Mutating a minibinder against a hypoxanthine phosphoribosyltransferase

The starting design was a 70-residue minibinder directed at hypoxanthine phosphoribosyltransferase, a purine salvage enzyme, from Micromonosporaceae. All structures and effects described here are model predictions, and none was tested at the bench.

Target sequence: MDADHVADDLESVLLTEDQIRARVQAVAAEIGKDYADRDIVLVGVLGGAATFTVDLARALESQVEIDWMAIRSYTTGKRASGSVRLLKDLDLDIADRDVIIVETVIQTGLTMSWLIANLRQRGPASIAVAALLRKPDTPEFGVPTYIGFDVPDGLIVGYGLDYRGHYRNLRCAAVLAPHTVR

Starting binder: GPTEKFTIKMTGPGAEEYSFALYYVMRRQGLDVMFEMDENENGEPVYSLSVEATKEDLEEYIEATRRRLQ

This is the structural model for those sequences.
Amino acid sequence: MDADHVADDLESVLLTEDQIRARVQAVAAEIGKDYADRDIVLVGVLGGAATFTVDLARALESQVEIDWMAIRSYTTGKRASGSVRLLKDLDLDIADRDVIIVETVIQTGLTMSWLIANLRQRGPASIAVAALLRKPDTPEFGVPTYIGFDVPDGLIVGYGLDYRGHYRNLRCAAVLAPHTVR
Amino acid sequence: GPTEKFTIKMTGPGAEEYSFALYYVMRRQGLDVMFEMDENENGEPVYSLSVEATKEDLEEYIEATRRRLQ
Repeated sequence: MDADHVADDLESVLLTEDQIRARVQAVAAEIGKDYADRDIVLVGVLGGAATFTVDLARALESQVEIDWMAIRSYTTGKRASGSVRLLKDLDLDIADRDVIIVETVIQTGLTMSWLIANLRQRGPASIAVAALLRKPDTPEFGVPTYIGFDVPDGLIVGYGLDYRGHYRNLRCAAVLAPHTVR
Repeated sequence: GPTEKFTIKMTGPGAEEYSFALYYVMRRQGLDVMFEMDENENGEPVYSLSVEATKEDLEEYIEATRRRLQ
């Protein structure tokens, strides 16, 4: 969906479709250089990362396998801590595999830190992270990390990111207007 | 022995590493294992694994996990 169809809902277009496409290609090239001829397992974190995972896979020039995990995480009250529930686990055995965990946006890093720790127990040859967007003040994960864009705080939608199930199919990344969030 | 439903709750130092390893040991046996992490009243993480197994098999998975983490 083009941003023009929902222009009144948006405060601004943060990243155009063309900017995202060009950056996804550049990230794929960086990964391709670092991994050379090694076969990669992309682990997409459902649901927001579906778009980035597929576009990244299609941009890579080596053999890739794609698998998916779904994790529900939520914060209770005003505390910084939260709950995690694994809703869907991998179908592939990742023992001795080169794994890249794919997210669209990293905000607190709690989900990503949890995933890295969980997948390490399965004995992969390596773990890295790829994220299209990184919010301010995210933690370091202690693994190779590929970042598309550093972005400001704000409610970002599009390119798989939603607000209450809407806007996932925007081809751009955009900031929702305050009146739309209420 | 008979197949029963077990919920294993783990907390304290090393609980995260142990729970992830035990989860993996059981999953590679083909078991359908539910993994949850919540907080107790003190804000401390509590790791829960729910599985259907015999008591004998569960004891074996626990021992295998200990060996894996050595």

Below, residues numbered up to 70 are the binder's, and higher numbers are the target's. The binder's second strand paired with a target strand through backbone hydrogen bonds from Phe35 to Leu86 and from Met37 to Val84. Its first helix laid Phe20 against the target's helical Trp114, Ala117, Asn118 and Gln121, with Tyr24 on Arg122, while Tyr23 and Arg27 engaged Asp89 in a target loop. Each candidate was built from and compared with the parent, the best design up to that point.

The first candidate carried Gly1Asp and Val25Ile, in a loop and the first helix, where neither residue had steady target contact. Predicted binding was essentially unchanged, and the parent was kept. Both positions stayed clear of the target, which probably explains the indifference, although Glu39 lost a hydrogen bond to Ser81.

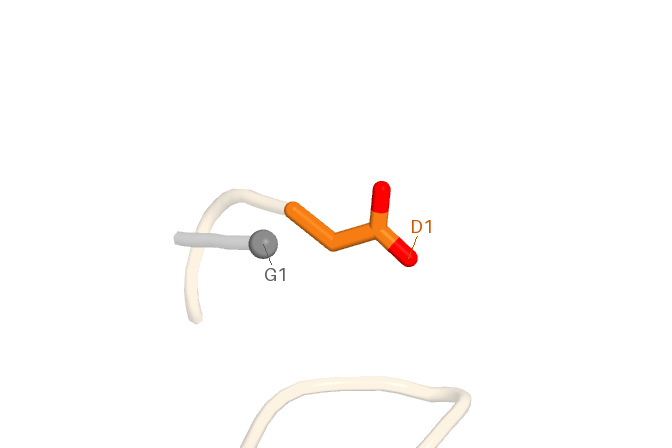
Gly1Asp, with the old residue in gray and the new in orange; target residues, blue in these close-ups, are too distant to appear here. Each close-up shows one of several predicted models, with close polar atoms joined by dashes; the text goes by what most predictions agree on, which may be fewer bonds.

Phe20Tyr and Arg27Tyr altered the ring on the target helix and the arginine that formed a salt bridge with Asp89. The pair was expected to leave affinity about the same and was not adopted. Tyr20 kept the same four neighbors, and Tyr27 lay against Leu86 and Asp89. The binder shifted, moving Tyr23 onto Trp114 and pairing Asp32 with target Arg85, which may have offset the lost salt bridge.

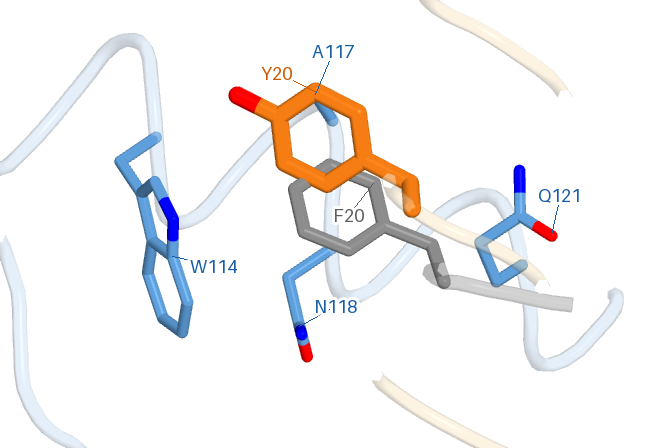
Phe20Tyr beside target Trp114, Ala117, Asn118 and Gln121.

Next came Phe20Glu with Met37Tyr, Asp38Tyr and Glu39Lys. Besides the ring at 20, these replaced strand residues hydrogen-bonded to Val84, Ser83 and Ser81, respectively. The candidate was predicted to impair binding and was dropped. No reliable pose emerged. A carboxylate probably suits the surface around Trp114 poorly, but any of the four mutations could have contributed.

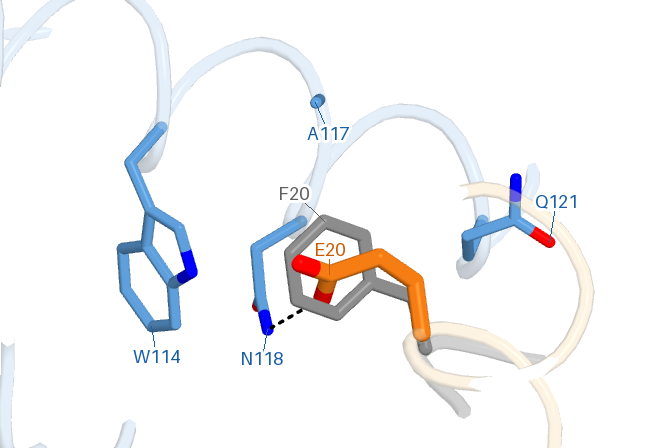
Phe20Glu with target Trp114, Ala117, Asn118 and Gln121.

Phe20Met, Phe35Lys, Met37Asp and Asp38Asn replaced both phenylalanines touching Trp114, along with the strand residues bonded to Val84 and Ser83. Together they were predicted to destabilize the complex, so the parent stayed. The binder could not be placed with confidence. Putting charges at 35 and 37, in place of nonpolar side chains, was a plausible cause.

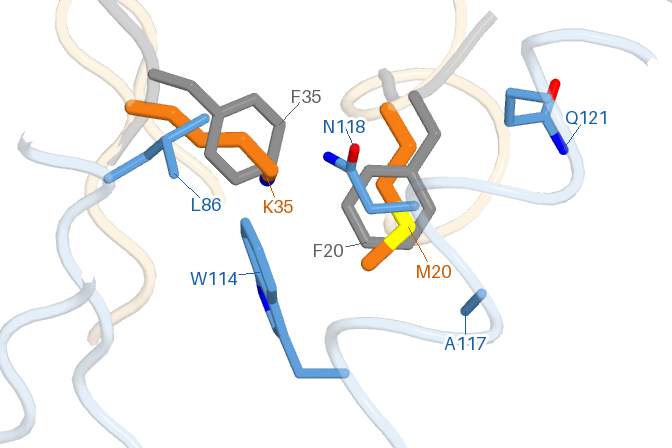
Phe20Met and Phe35Lys near target Leu86, Trp114, Ala117, Asn118 and Gln121.

Phe35Arg was paired with Arg68Lys. Phe35 had rested on Trp114, and Arg68, in the second helix, had donated a hydrogen bond to the backbone of Gln121. Affinity was expected to fall, and the pair was discarded. With the pose uncertain, one could only infer that a charge at 35 was again unwelcome, or that the shorter lysine missed Gln121.

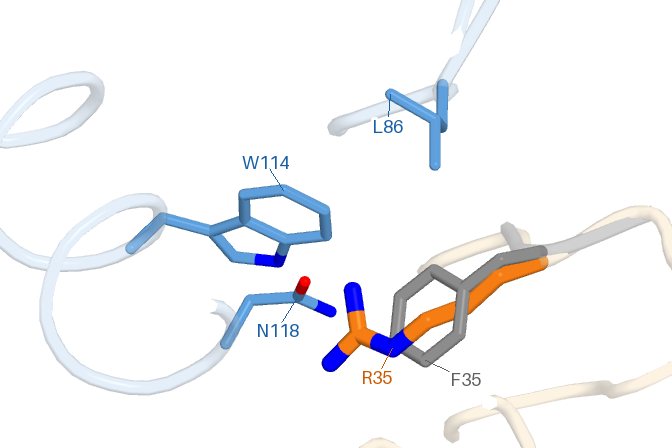
Phe35Arg laid onto the parent's pose, with target Leu86, Trp114 and Asn118.

Phe20Asp and Glu39Val exchanged the ring against the target helix and the strand residue bonded to Ser81. This combination was predicted to impair binding and was set aside. It gave no dependable pose. As with glutamate, an acid at 20 may have paid to shed its water without replacing the ring's packing.

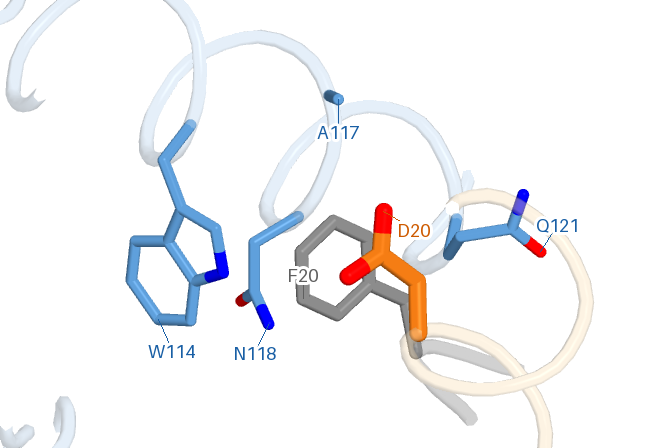
Phe20Asp facing target Trp114, Ala117, Asn118 and Gln121.

In Tyr23Leu with Arg68Ser, the tyrosine had touched Leu86 and hydrogen-bonded to Asp89, while the arginine had reached the Gln121 backbone. The model predicted a less stable complex, and the parent was retained. The binder's placement became doubtful. Leucine has no hydroxyl and serine has little reach, so two polar links may have gone at once.

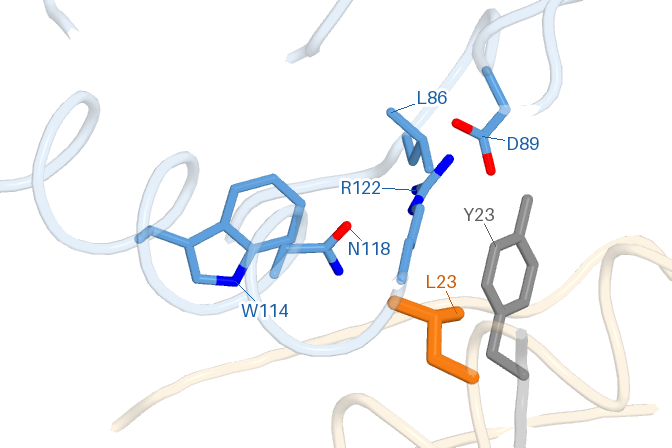
Tyr23Leu among target Leu86, Asp89, Trp114, Asn118 and Arg122.

Another candidate combined Glu17Leu, Tyr23Trp, Glu36Asp and Asp38Asn. Glu17 had grazed Gln121, Tyr23 had contacted Leu86 and Asp89, Glu36 had formed a salt bridge with Arg85, and Asp38 had bonded to Ser83. Expected affinity hardly moved, and the parent stood. In a shifted pose, Trp23 lay against Leu86, Trp114 and Asn118, Asp36 bonded to Ser83, and Asp32 took over Arg85. The strands slipped in register, pairing Phe35 with Val84 and Met37 with Gly82, and Arg27 lost its salt bridge. One set of contacts had apparently been traded for a comparable one.

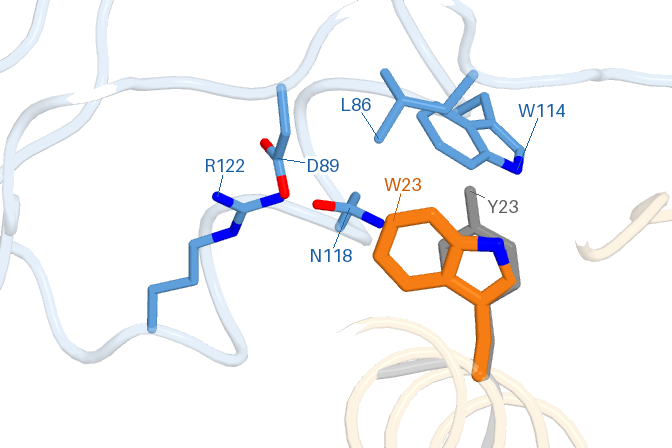
Tyr23Trp, with the old binder laid onto the new pose, near target Leu86, Asp89, Trp114, Asn118 and Arg122.

Phe20Tyr, Tyr23Glu, Phe35Ala and Glu39Ser changed three aromatic residues covering the target's helix, Leu86 and Asp89, plus the partner of Ser81. They were predicted to impair binding and were not kept. No convincing pose was found. Since Tyr20 had been tolerated earlier, likelier causes were an acid at 23 near Asp89 and the loss of bulk at 35.

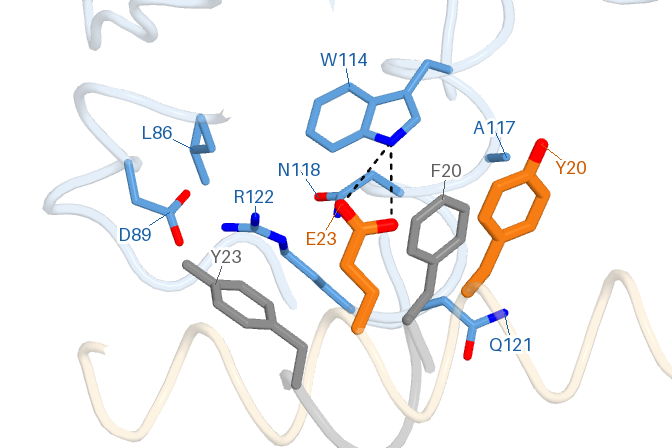
Phe20Tyr and Tyr23Glu with target Leu86, Asp89, Trp114, Ala117, Asn118, Gln121 and Arg122.

Glu16Asn, Glu17Thr and Leu69Val altered helical residues that only brushed Ala117 or Gln121, and Glu36Asp shortened the partner of Arg85. The set was expected to reduce affinity and was rejected. The pose was unreliable, and the contacts offered no clear explanation, as Asp36 had been tolerated in other company.

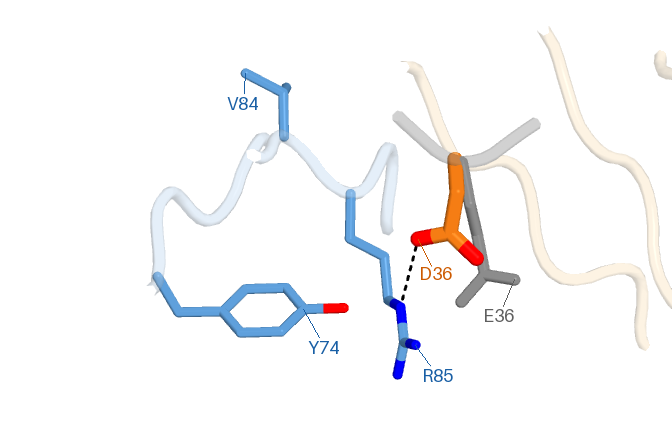
Glu36Asp near target Tyr74, Val84 and Arg85.

Phe20His changed the ring on the target helix, and Pro45His changed a third-strand residue with no steady target contact. This candidate was predicted to improve binding greatly and became the parent. His20 still lay against Trp114, Ala117 and Asn118, and now hydrogen-bonded to Asn118, including its backbone. Met37 gained packing on Leu110 and Trp114, and Glu16 on Ala117, while Asp38 lost its bond to Ser83. A compact ring with polar nitrogens seemed well suited to this partly polar surface. However, His45 only skimmed Leu110 yet may have helped by freeing the strand of a proline, so the credit could not be divided.

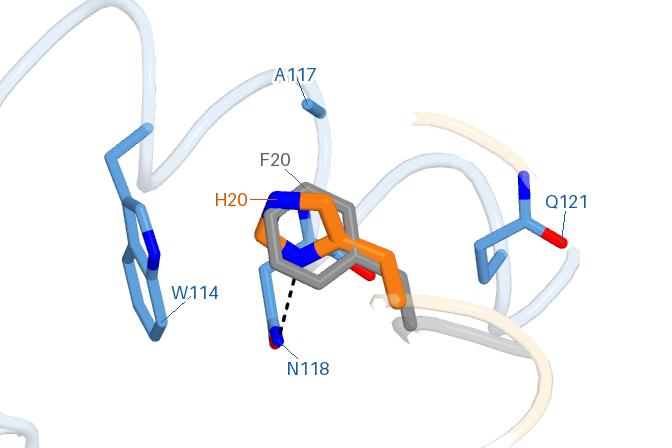
Phe20His against target Trp114, Ala117, Asn118 and Gln121.

Arg27Glu and Glu39Met followed. In the new parent, Arg27 formed a salt bridge with Asp89 and bonded to the Leu90 backbone, despite lying near the like-charged Arg122. Glu39 lightly touched Arg79, Ser81 and Gly82. The pair was predicted to destabilize the complex severely and was dropped. Glu27 touched only Leu86, the binder shifted, and His20 lost its hydrogen bond and packing with Asn118. Because neutral tyrosine had been tolerated at 27, repulsion from Asp89 seemed a better explanation than the missing salt bridge alone.

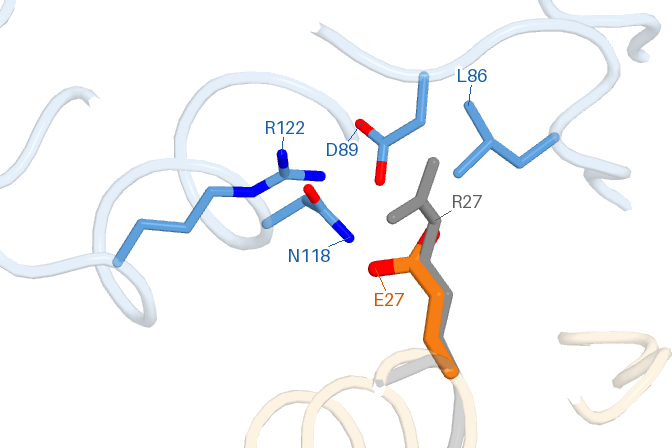
Arg27Glu, with the old binder laid onto the new pose, beside target Leu86, Asp89, Asn118 and Arg122.

Asp32Glu lengthened a loop residue with no steady target contact, and Phe35Ile replaced the strand residue bonded to Leu86 and resting on Trp114. The two were expected to enhance affinity and were carried forward. Ile35 kept both interactions and added packing against Leu86, His20 regained Gln121, and Glu32 stayed off the target. Isoleucine favors strands and supplies nonpolar bulk, unlike the lysine, arginine and alanine tried here, making it the likelier contributor.

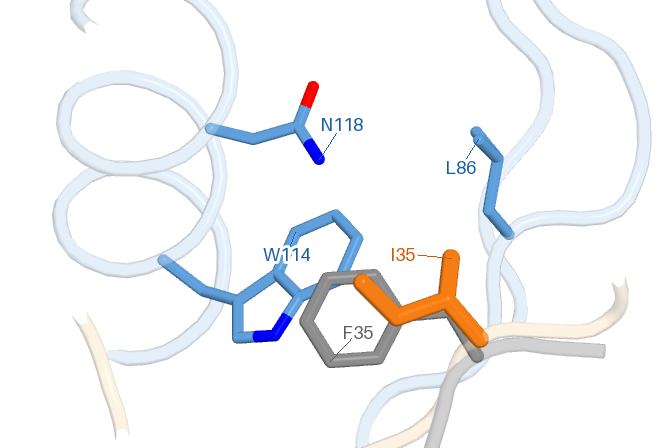
Phe35Ile with target Leu86, Trp114 and Asn118.

Gly1Ser, Met34Asp, Glu39Pro and Tyr47His came together. Gly1 was away from the target, Met34 lay on Arg85, Glu39 now had a backbone hydrogen bond to Gly82, and Tyr47, in the third strand, grazed Trp114. Binding was predicted to improve, making this the parent. Pro39 packed against Gly82 in place of the hydrogen bond, and Asp38 bonded to Ser83 again while losing its packing there. Ser1, Asp34 and His47 made no steady target contact. Proline may have stiffened the strand's end, but the contacts did not clearly account for the gain.

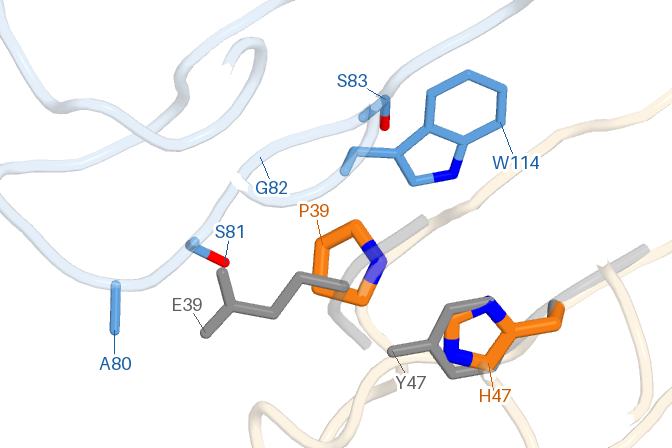
Glu39Pro and Tyr47His with target Ala80, Ser81, Gly82, Ser83 and Trp114.

Ala21Gly and Met37Gly removed a helical methyl group resting on Gln121 and a side chain covering Val84, Leu110 and Trp114. A large drop in affinity was expected, and the parent was kept. Gly37 retained the backbone bond to Val84 but none of the packing, and Gly21 only brushed Gln121. Glu16 left Ala117, though Arg68 gained a hydrogen bond to Gln121. The uncovered nonpolar patch probably mattered, as may glycine's tendency to loosen helices and strands.

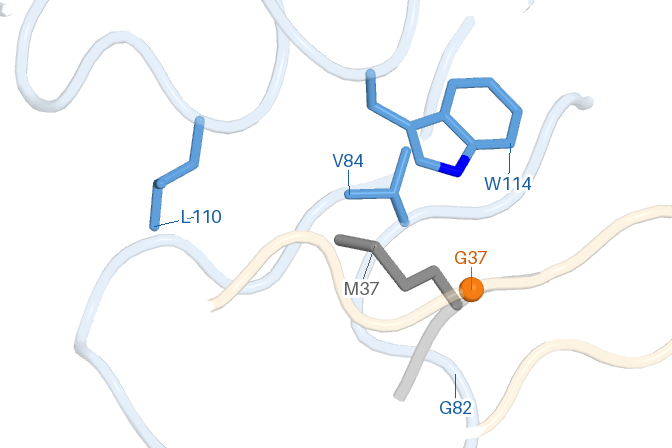
Met37Gly near target Gly82, Val84, Leu110 and Trp114.

The best design overall carried Gly1Ser, Phe20His, Asp32Glu, Met34Asp, Phe35Ile, Glu39Pro, Pro45His and Tyr47His. It had a confidently modelled interface and was predicted to bind far better than the start.

Final binder: SPTEKFTIKMTGPGAEEYSHALYYVMRRQGLEVDIEMDPNENGEHVHSLSVEATKEDLEEYIEATRRRLQ

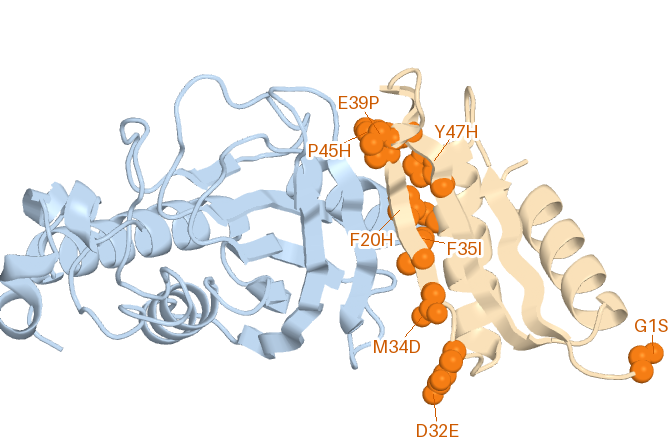
The final complex, with the target in pale blue, the binder in pale orange and side chains that differ from the start as orange spheres.

For this target, the predictions favored a binder strand paired with Val84 and Leu86 and backed by nonpolar side chains: isoleucine at 35 against Leu86 and Trp114, and methionine at 37 over Val84, Leu110 and Trp114. On the binder's helix, they favored a ring at 20, especially a histidine able to hydrogen-bond to Asn118, and an aromatic residue at 23. Tyr23 and Arg27 complemented Asp89, while Ala21, Tyr24 and Arg68 met the target around Gln121 and Arg122. The changes to avoid were acids at 20, 23 or 27, charged or very small residues at 35 or 37, and shortening Arg68. Every candidate changed several residues, so these preferences remain inferences from combinations.